User: What surface of the target does this antibody Fv cover?

Expert: It covers a patch of loops and neighbouring helices on the chaperone protein TorD from Ferrimonas balearica. All structures and binding outcomes here are computed predictions, not measurements.

User: Here is the target sequence: MDEQEIREEVALAERRATLYWWFASMLCRELDSDQLNTLCSESGRVLLDALAEEPSLAPGCQKLRRALAGVQVLATPQLELAADYATAFLGDHLGSAPPYASVYVEPGGMMFQHPHQQMVQWLQQWQLAVSFDGNEPADHFAIMLDLMGNLVLKGVDSPEAQSAQSALLAEMLPPMRRWVTQCQRQPGFYAALAELLLAFVSLDQTLIEGEFSLAQ

And the starting Fv, numbered sequentially along each chain: VH: QVQLVQSGAEVKKPGSSVKVSCKASGYTFRDYDIHWVRQAPGQGLEWMGIITPYSGRKYYNQRFKGRVTITADESTSTAYMELSSLRSEDTAVYYCARDYGRGPHFDYWGQGTLVTVSS VL: DIVMTQTPLSLSVTPGQPASISCRSSQSLLNKDGKTYLHWYLQKPGQSPQLLIYKVSNRFSGVPDRFSGSGSGTDFTLKISRVEAEDVGVYYCMQATHYPFTFGQGTKLEIK

Co-folded model of the target and the binder:
Amino acid sequence: MDEQEIREEVALAERRATLYWWFASMLCRELDSDQLNTLCSESGRVLLDALAEEPSLAPGCQKLRRALAGVQVLATPQLELAADYATAFLGDHLGSAPPYASVYVEPGGMMFQHPHQQMVQWLQQWQLAVSFDGNEPADHFAIMLDLMGNLVLKGVDSPEAQSAQSALLAEMLPPMRRWVTQCQRQPGFYAALAELLLAFVSLDQTLIEGEFSLAQ
Amino acid sequence: QVQLVQSGAEVKKPGSSVKVSCKASGYTFRDYDIHWVRQAPGQGLEWMGIITPYSGRKYYNQRFKGRVTITADESTSTAYMELSSLRSEDTAVYYCARDYGRGPHFDYWGQGTLVTVSS
Amino acid sequence: DIVMTQTPLSLSVTPGQPASISCRSSQSLLNKDGKTYLHWYLQKPGQSPQLLIYKVSNRFSGVPDRFSGSGSGTDFTLKISRVEAEDVGVYYCMQATHYPFTFGQGTKLEIK
Repeated sequence: MDEQEIREEVALAERRATLYWWFASMLCRELDSDQLNTLCSESGRVLLDALAEEPSLAPGCQKLRRALAGVQVLATPQLELAADYATAFLGDHLGSAPPYASVYVEPGGMMFQHPHQQMVQWLQQWQLAVSFDGNEPADHFAIMLDLMGNLVLKGVDSPEAQSAQSALLAEMLPPMRRWVTQCQRQPGFYAALAELLLAFVSLDQTLIEGEFSLAQ
Repeated sequence: QVQLVQSGAEVKKPGSSVKVSCKASGYTFRDYDIHWVRQAPGQGLEWMGIITPYSGRKYYNQRFKGRVTITADESTSTAYMELSSLRSEDTAVYYCARDYGRGPHFDYWGQGTLVTVSS
Repeated sequence: DIVMTQTPLSLSVTPGQPASISCRSSQSLLNKDGKTYLHWYLQKPGQSPQLLIYKVSNRFSGVPDRFSGSGSGTDFTLKISRVEAEDVGVYYCMQATHYPFTFGQGTKLEIK
């Protein structure tokens, strides 16, 4: 592999990892005022424009922009996003969509079962610390996305890390599809974010499996 | 309007099997788990098992020692419970119930199906 | 299996008077996630059970506010502040913290 091909492979992995970590940061808690200001700034606009160049991501980007615009015309935009986060993710009812894999694939939605235990094993295997509250189940989608970003970078030099990406996606996507569908019951910023996230992760899965060809 | 409509009453001989159906309507079938609960005449409620139609994952009360099989057919929005090697003490009303979600509690119940096991 | 013990097993109440039903579990029902999966159902005569209270104290949609639940750990209570004729039936507590899920033996409420 010539030096240019190596640089291109590393640059792609860095872009992929950056996006996984960005989504993780957007999902792990409600946006604070600094994050909201950054997202509404020129740098946020450039990011969303870049994502929208991919046709499968453009609809989610448009919905996210509309949701941001809708929130910014309100008296307290950050507090409205915090309320949206709570309504979307923190309730115990079917109108909410908690962002944990167990909720969507484990019988009864019981936490701390197989999806959590699998994540604990992977975090230990790859020597990664959970930066969330120690009582948070490890199968929170933000934690899975953070792990995926790390595996993406390690995959440049490690066949084991490359295989682990496929394994993590297989655990993450089925519950995520159900999660995103349920998020649409509460339209708003976080429902749009979830839709965009699913489109991104789905696109990345096809890239890993070789079904998506950028050479054509 | 959420509804769970079960198949009709059955009379069975010991050693045979019974399969009870539970047809769901008024909601997205794959979004909710289905439980099976039975009630012997004059007795309380006994939980038999759960299926998650979205993933196909199941959990059974081991009291039935593999005699119970719970399945779901998404195309017909119907859950099934099959109990094999029937005994006289299996005479009961069998209920399906929808899991409200987020910690199992049953918000809607079928009308019940009486299964009588007698020689 | 977790044994759920209800007291009393039978209750006869004058309309308009309060009623209280106790439910005790053989082990704590507090889950690792900090939540307690203790639920209450009412089975009216000739009907399927219906949900009243979920996770100790949350009234299910359409349940009158005269019904309330309380408790923690192993001890739980369902209260009816003013019993009405439509409240007749058998009340069951159920735990869903530990597999297999188990019910109390039931409390029959009757009107004097």

The first round is heavy-chain D33H. Is it predicted to bind less well than the start?

Expert: Heavy-chain D33 is in CDR-H1, and its contacts are unknown because the start has no reliable placement on TorD. Yes, weaker binding is predicted. The variant cannot be placed reliably either, so contacts offer no explanation. The start remains the current lead.

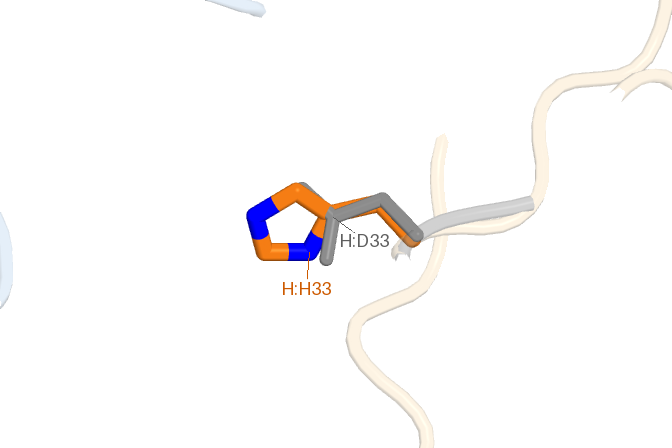
Heavy-chain D33H, with the old binder laid onto the new pose, the old side chain gray and the new one orange; target residues, otherwise blue, are too distant to draw. Throughout, dashed lines are the polar contacts of just the one model drawn; only those that persist from model to model count as bonds in the text.

User: What is the expected affinity change for heavy-chain R102E?

Expert: This CDR-H3 arginine likewise has no assignable partners in the start. A decrease is expected. The pose stays uncertain, so the cost of reversing the charge has no clear structural cause. Arginine stays.

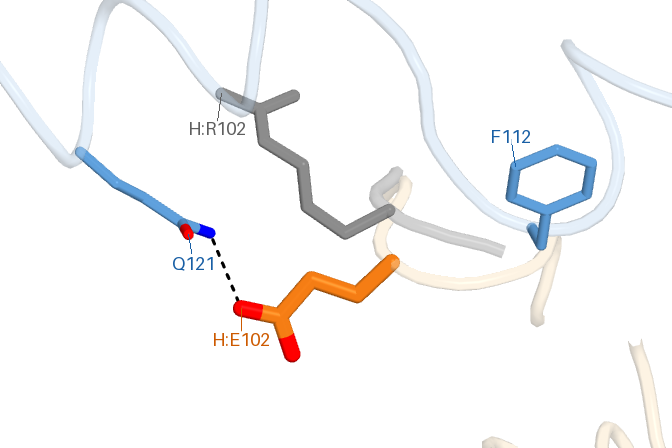
Heavy-chain R102E, with the old binder laid onto the new pose, and target F112 and Q121.

User: How would predicted binding shift with heavy-chain R30S?

Expert: The contacts of this CDR-H1 arginine are also unknown. Binding is predicted to strengthen, and the variant becomes the current lead. The Fv now takes a definite pose, with the serine just grazing target R178. Removing a long, positive side chain may relieve repulsion from that target arginine.

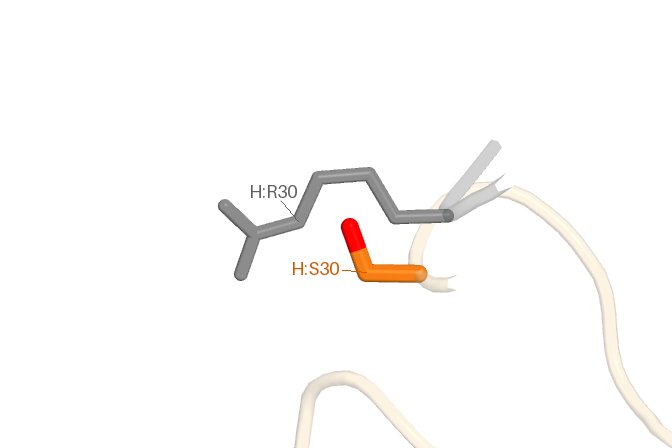
Heavy-chain R30S, with no target residue near enough to draw.

User: Is light-chain K32D expected to bind less well than the current lead?

Expert: This CDR-L1 lysine rests against target F112. Yes, far weaker binding is predicted, and the change is dropped. No dependable pose remains. Aspartate is short and negative, so it probably cannot lie along an aromatic ring as lysine can.

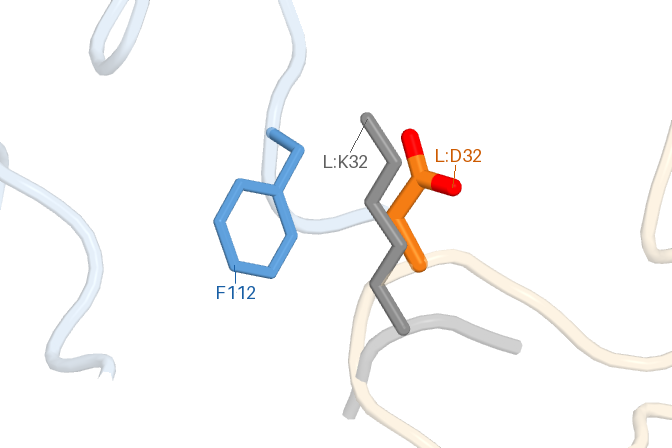
Light-chain K32D with target F112.

User: What affinity change is expected for light-chain K32H?

Expert: It replaces the same lysine beside target F112. A large decrease is expected, so the current lead stands. The placement again becomes uncertain. Histidine is aromatic, but shorter and mostly uncharged, which suggests that a ring cannot substitute for reach or positive charge here.

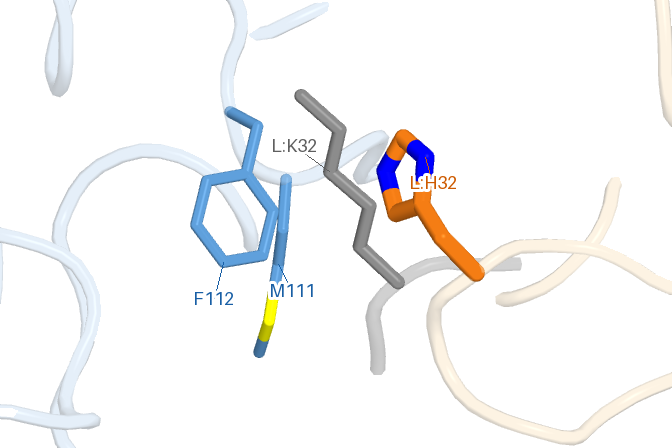
Light-chain K32H with target M111 and F112.

User: How would predicted binding shift if the binder took on heavy-chain G101L?

Expert: This CDR-H3 glycine has no consistent target contact in the current lead. Binding is predicted to weaken sharply, and the variant has no trustworthy pose. Glycine fits tight spaces and allows unusual backbone angles, so leucine may crowd the interface or distort the loop. Glycine is kept.

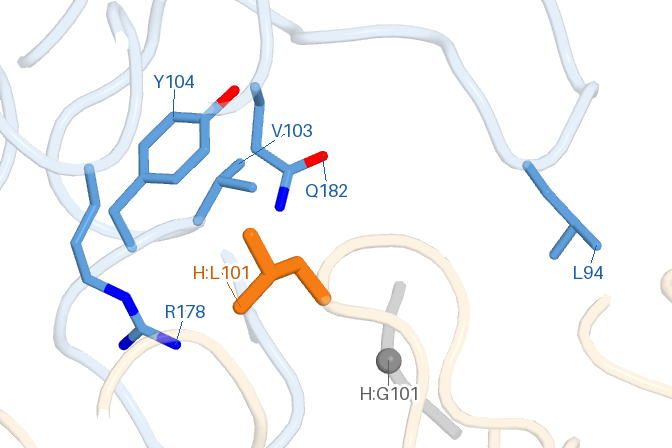
Heavy-chain G101L with target L94, V103, Y104, R178 and Q182.

User: Is weaker binding predicted for light-chain K32R?

Expert: The lysine being replaced still leans on target F112. No, better binding is predicted, and the change joins heavy-chain R30S in the current lead. Arginine meets the same ring, so the gain involves no new partner. It keeps the length and positive charge that aspartate and histidine lack, and its flat guanidinium group may sit better against phenylalanine.

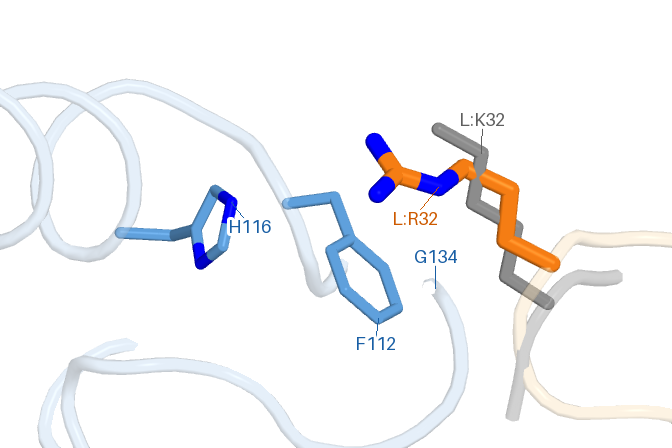
Light-chain K32R with target F112, H116 and G134.

User: What is the expected affinity change for heavy-chain T52Y?

Expert: This CDR-H2 threonine touches target P107. A decrease is expected, so threonine stays. The tyrosine lies against target Y104, V105 and P107 and hydrogen-bonds to the backbone of target Y104. Heavy-chain S30 also gains a hydrogen bond to target R178, and heavy-chain D33 meets target P107.

However, heavy-chain D31 loses its backbone hydrogen bond to target R178, light-chain Y99 loses its hold on target P107 and M110, and heavy-chain R102 comes close to the like-charged target R185. The bulky ring may shift the Fv, costing more elsewhere than it gains locally.

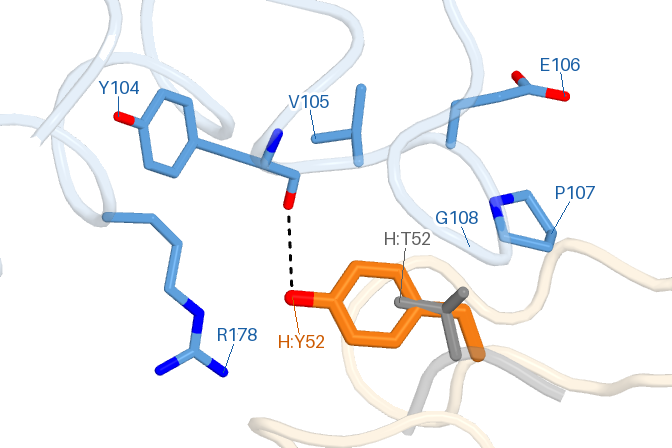
Heavy-chain T52Y with target Y104, V105, E106, P107, G108 and R178.

User: How would predicted binding respond to light-chain N31L?

Expert: This CDR-L1 asparagine has no lasting contact with TorD. Binding is predicted to weaken, and the change is set aside. The variant cannot be placed with confidence, so the cause is unclear, though leucine's lack of any polar group may matter.

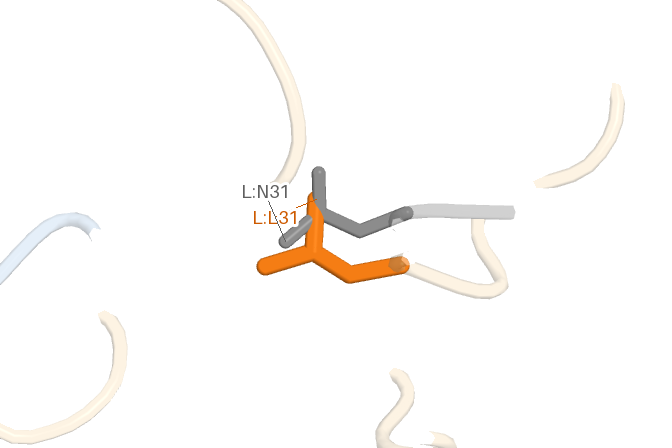
Light-chain N31L, with no target residue near enough to draw.

User: Is light-chain N31D expected to bind less well than the current lead?

Expert: It replaces the same unengaged asparagine. No, comparable binding is expected. Aspartate finds no steady partner either. Elsewhere, light-chain F101 gains contact with target M110, while heavy-chain Y100 loses contact with target L94. Exchanging one small polar residue for another seems to matter little, and the current lead is unchanged.

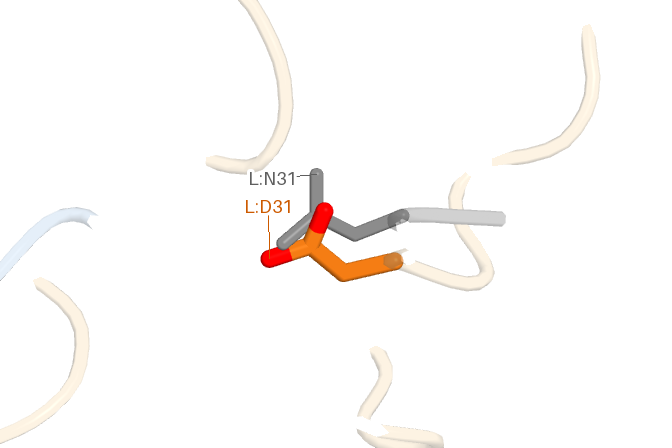
Light-chain N31D, with no target residue within drawing distance.

User: What affinity change is expected for light-chain N31Y?

Expert: Again the old residue is the asparagine without a stable partner. A large increase is expected, and the change is carried forward. Tyrosine nestles against target M110 and M111, and hydrogen-bonds to target Q113 and the backbone of target M111. Light-chain Y37 also picks up contact with target M110 as light-chain Y99 loses it. Tyrosine probably suits this loop because it combines reach, a broad ring and a polar tip, which asparagine, aspartate and leucine cannot do.

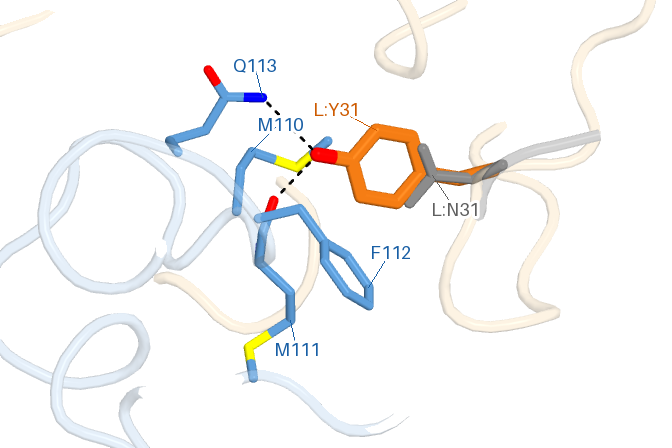
Light-chain N31Y with target M110, M111, F112 and Q113.

User: How would predicted binding shift with heavy-chain Y54E?

Expert: This CDR-H2 tyrosine sits against target V105, P174 and R178, and hydrogen-bonds to the backbone of target P174. Binding is predicted to weaken greatly, so tyrosine stays. No reliable pose survives. Although glutamate could in principle pair with target R178, it probably cannot replace the ring's broad packing surface.

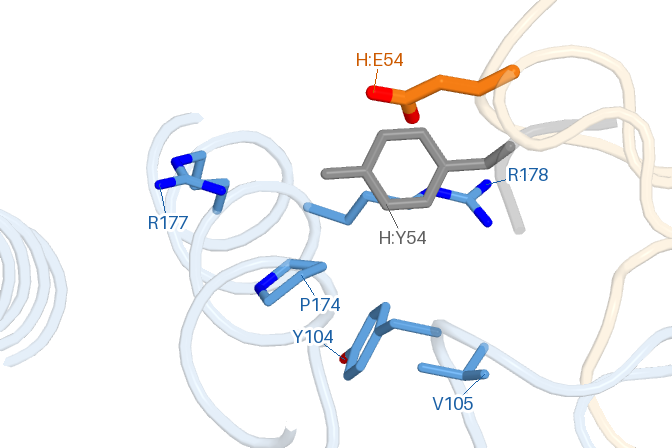
Heavy-chain Y54E with target Y104, V105, P174, R177 and R178.

User: Is weaker binding predicted for heavy-chain P104L?

Expert: This CDR-H3 proline contacts target G108 and M110. No, comparable binding is predicted, and the current lead keeps proline. Leucine holds both contacts. Heavy-chain S30 gains a backbone hydrogen bond to target R178, heavy-chain D31 forms a salt bridge with target R185, and heavy-chain R57 trades packing on target H114 for target E106. Meanwhile, heavy-chain Y54 leaves target V105, and heavy-chain G103 loses its backbone hydrogen bond with target G108. The gains and losses appear to cancel.

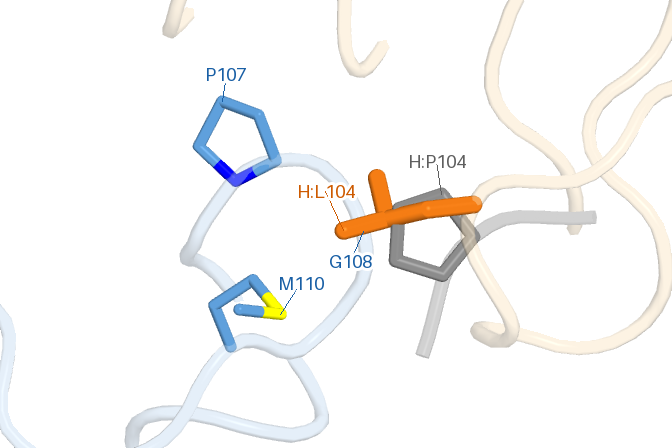
Heavy-chain P104L with target P107, G108 and M110.

User: What is the expected affinity change for heavy-chain P104V?

Expert: It replaces the same proline against target G108 and M110. A decrease is expected, and the change is not kept. Valine retains both contacts, and heavy-chain D99 and R102 gain hydrogen bonds to the backbone of target G108. But heavy-chain Y54 and S55 both lose their packing on target V105, and heavy-chain R57 shifts from target P107 to E106. Unlike leucine, valine branches right beside the backbone, which may reshape CDR-H3 and loosen the fit of CDR-H2.

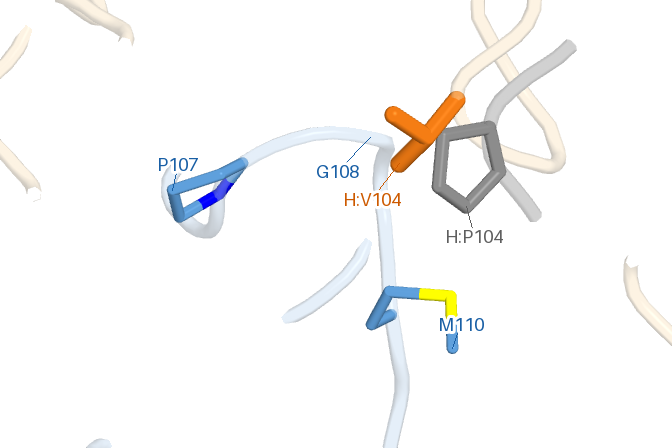
Heavy-chain P104V with target P107, G108 and M110.

User: Which design comes out best overall?

Expert: The one combining heavy-chain R30S with light-chain N31Y and K32R. It is predicted to bind far better than the start, with moderate confidence in the modelled interface.

Its sequence is: VH: QVQLVQSGAEVKKPGSSVKVSCKASGYTFSDYDIHWVRQAPGQGLEWMGIITPYSGRKYYNQRFKGRVTITADESTSTAYMELSSLRSEDTAVYYCARDYGRGPHFDYWGQGTLVTVSS VL: DIVMTQTPLSLSVTPGQPASISCRSSQSLLYRDGKTYLHWYLQKPGQSPQLLIYKVSNRFSGVPDRFSGSGSGTDFTLKISRVEAEDVGVYYCMQATHYPFTFGQGTKLEIK

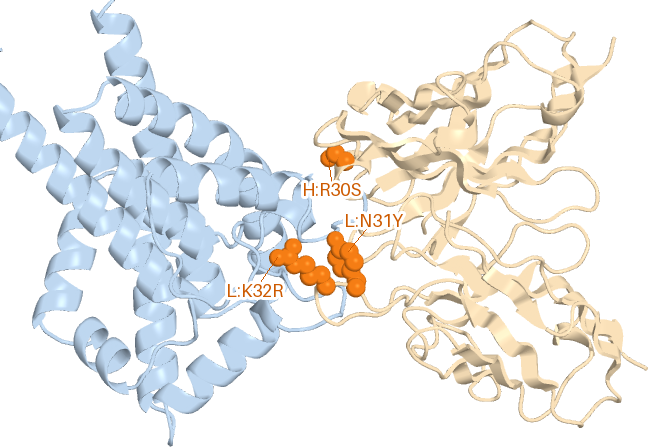
The whole final complex, with the target pale blue, the binder pale orange and the side chains that differ from the start as orange spheres.

User: What does this target want from a binder?

Expert: The predictions favor a close fit along target V105 to Q113, with a tyrosine near each end. Heavy-chain Y54 spans target V105, P174 and R178, while light-chain Y31 covers target M110 and M111. Target F112 favors a long, positive side chain at light-chain position 32, arginine above lysine.

Between the tyrosines, heavy-chain G101 and G103 make backbone hydrogen bonds with target G109 and G108 respectively, and heavy-chain D33 also bonds to target G108. Proline or leucine suits heavy-chain position 104. Heavy-chain R102 hydrogen-bonds to target Q182 and the backbone of target H93 and S96.

Complementary charges surround this centre in the model: heavy-chain D31 with target R178, heavy-chain R57 with target E106, and light-chain K35 and K55 with target D92, though no round tests these directly. At heavy-chain position 30, near target R178, small neutral serine is favored over arginine.

In the heavy chain, the predictions argue against histidine at 33, bulk at 52 or 101, glutamate at 54 or 102, and valine at 104. In the light chain, they argue against leucine at 31 and aspartate or histidine at 32.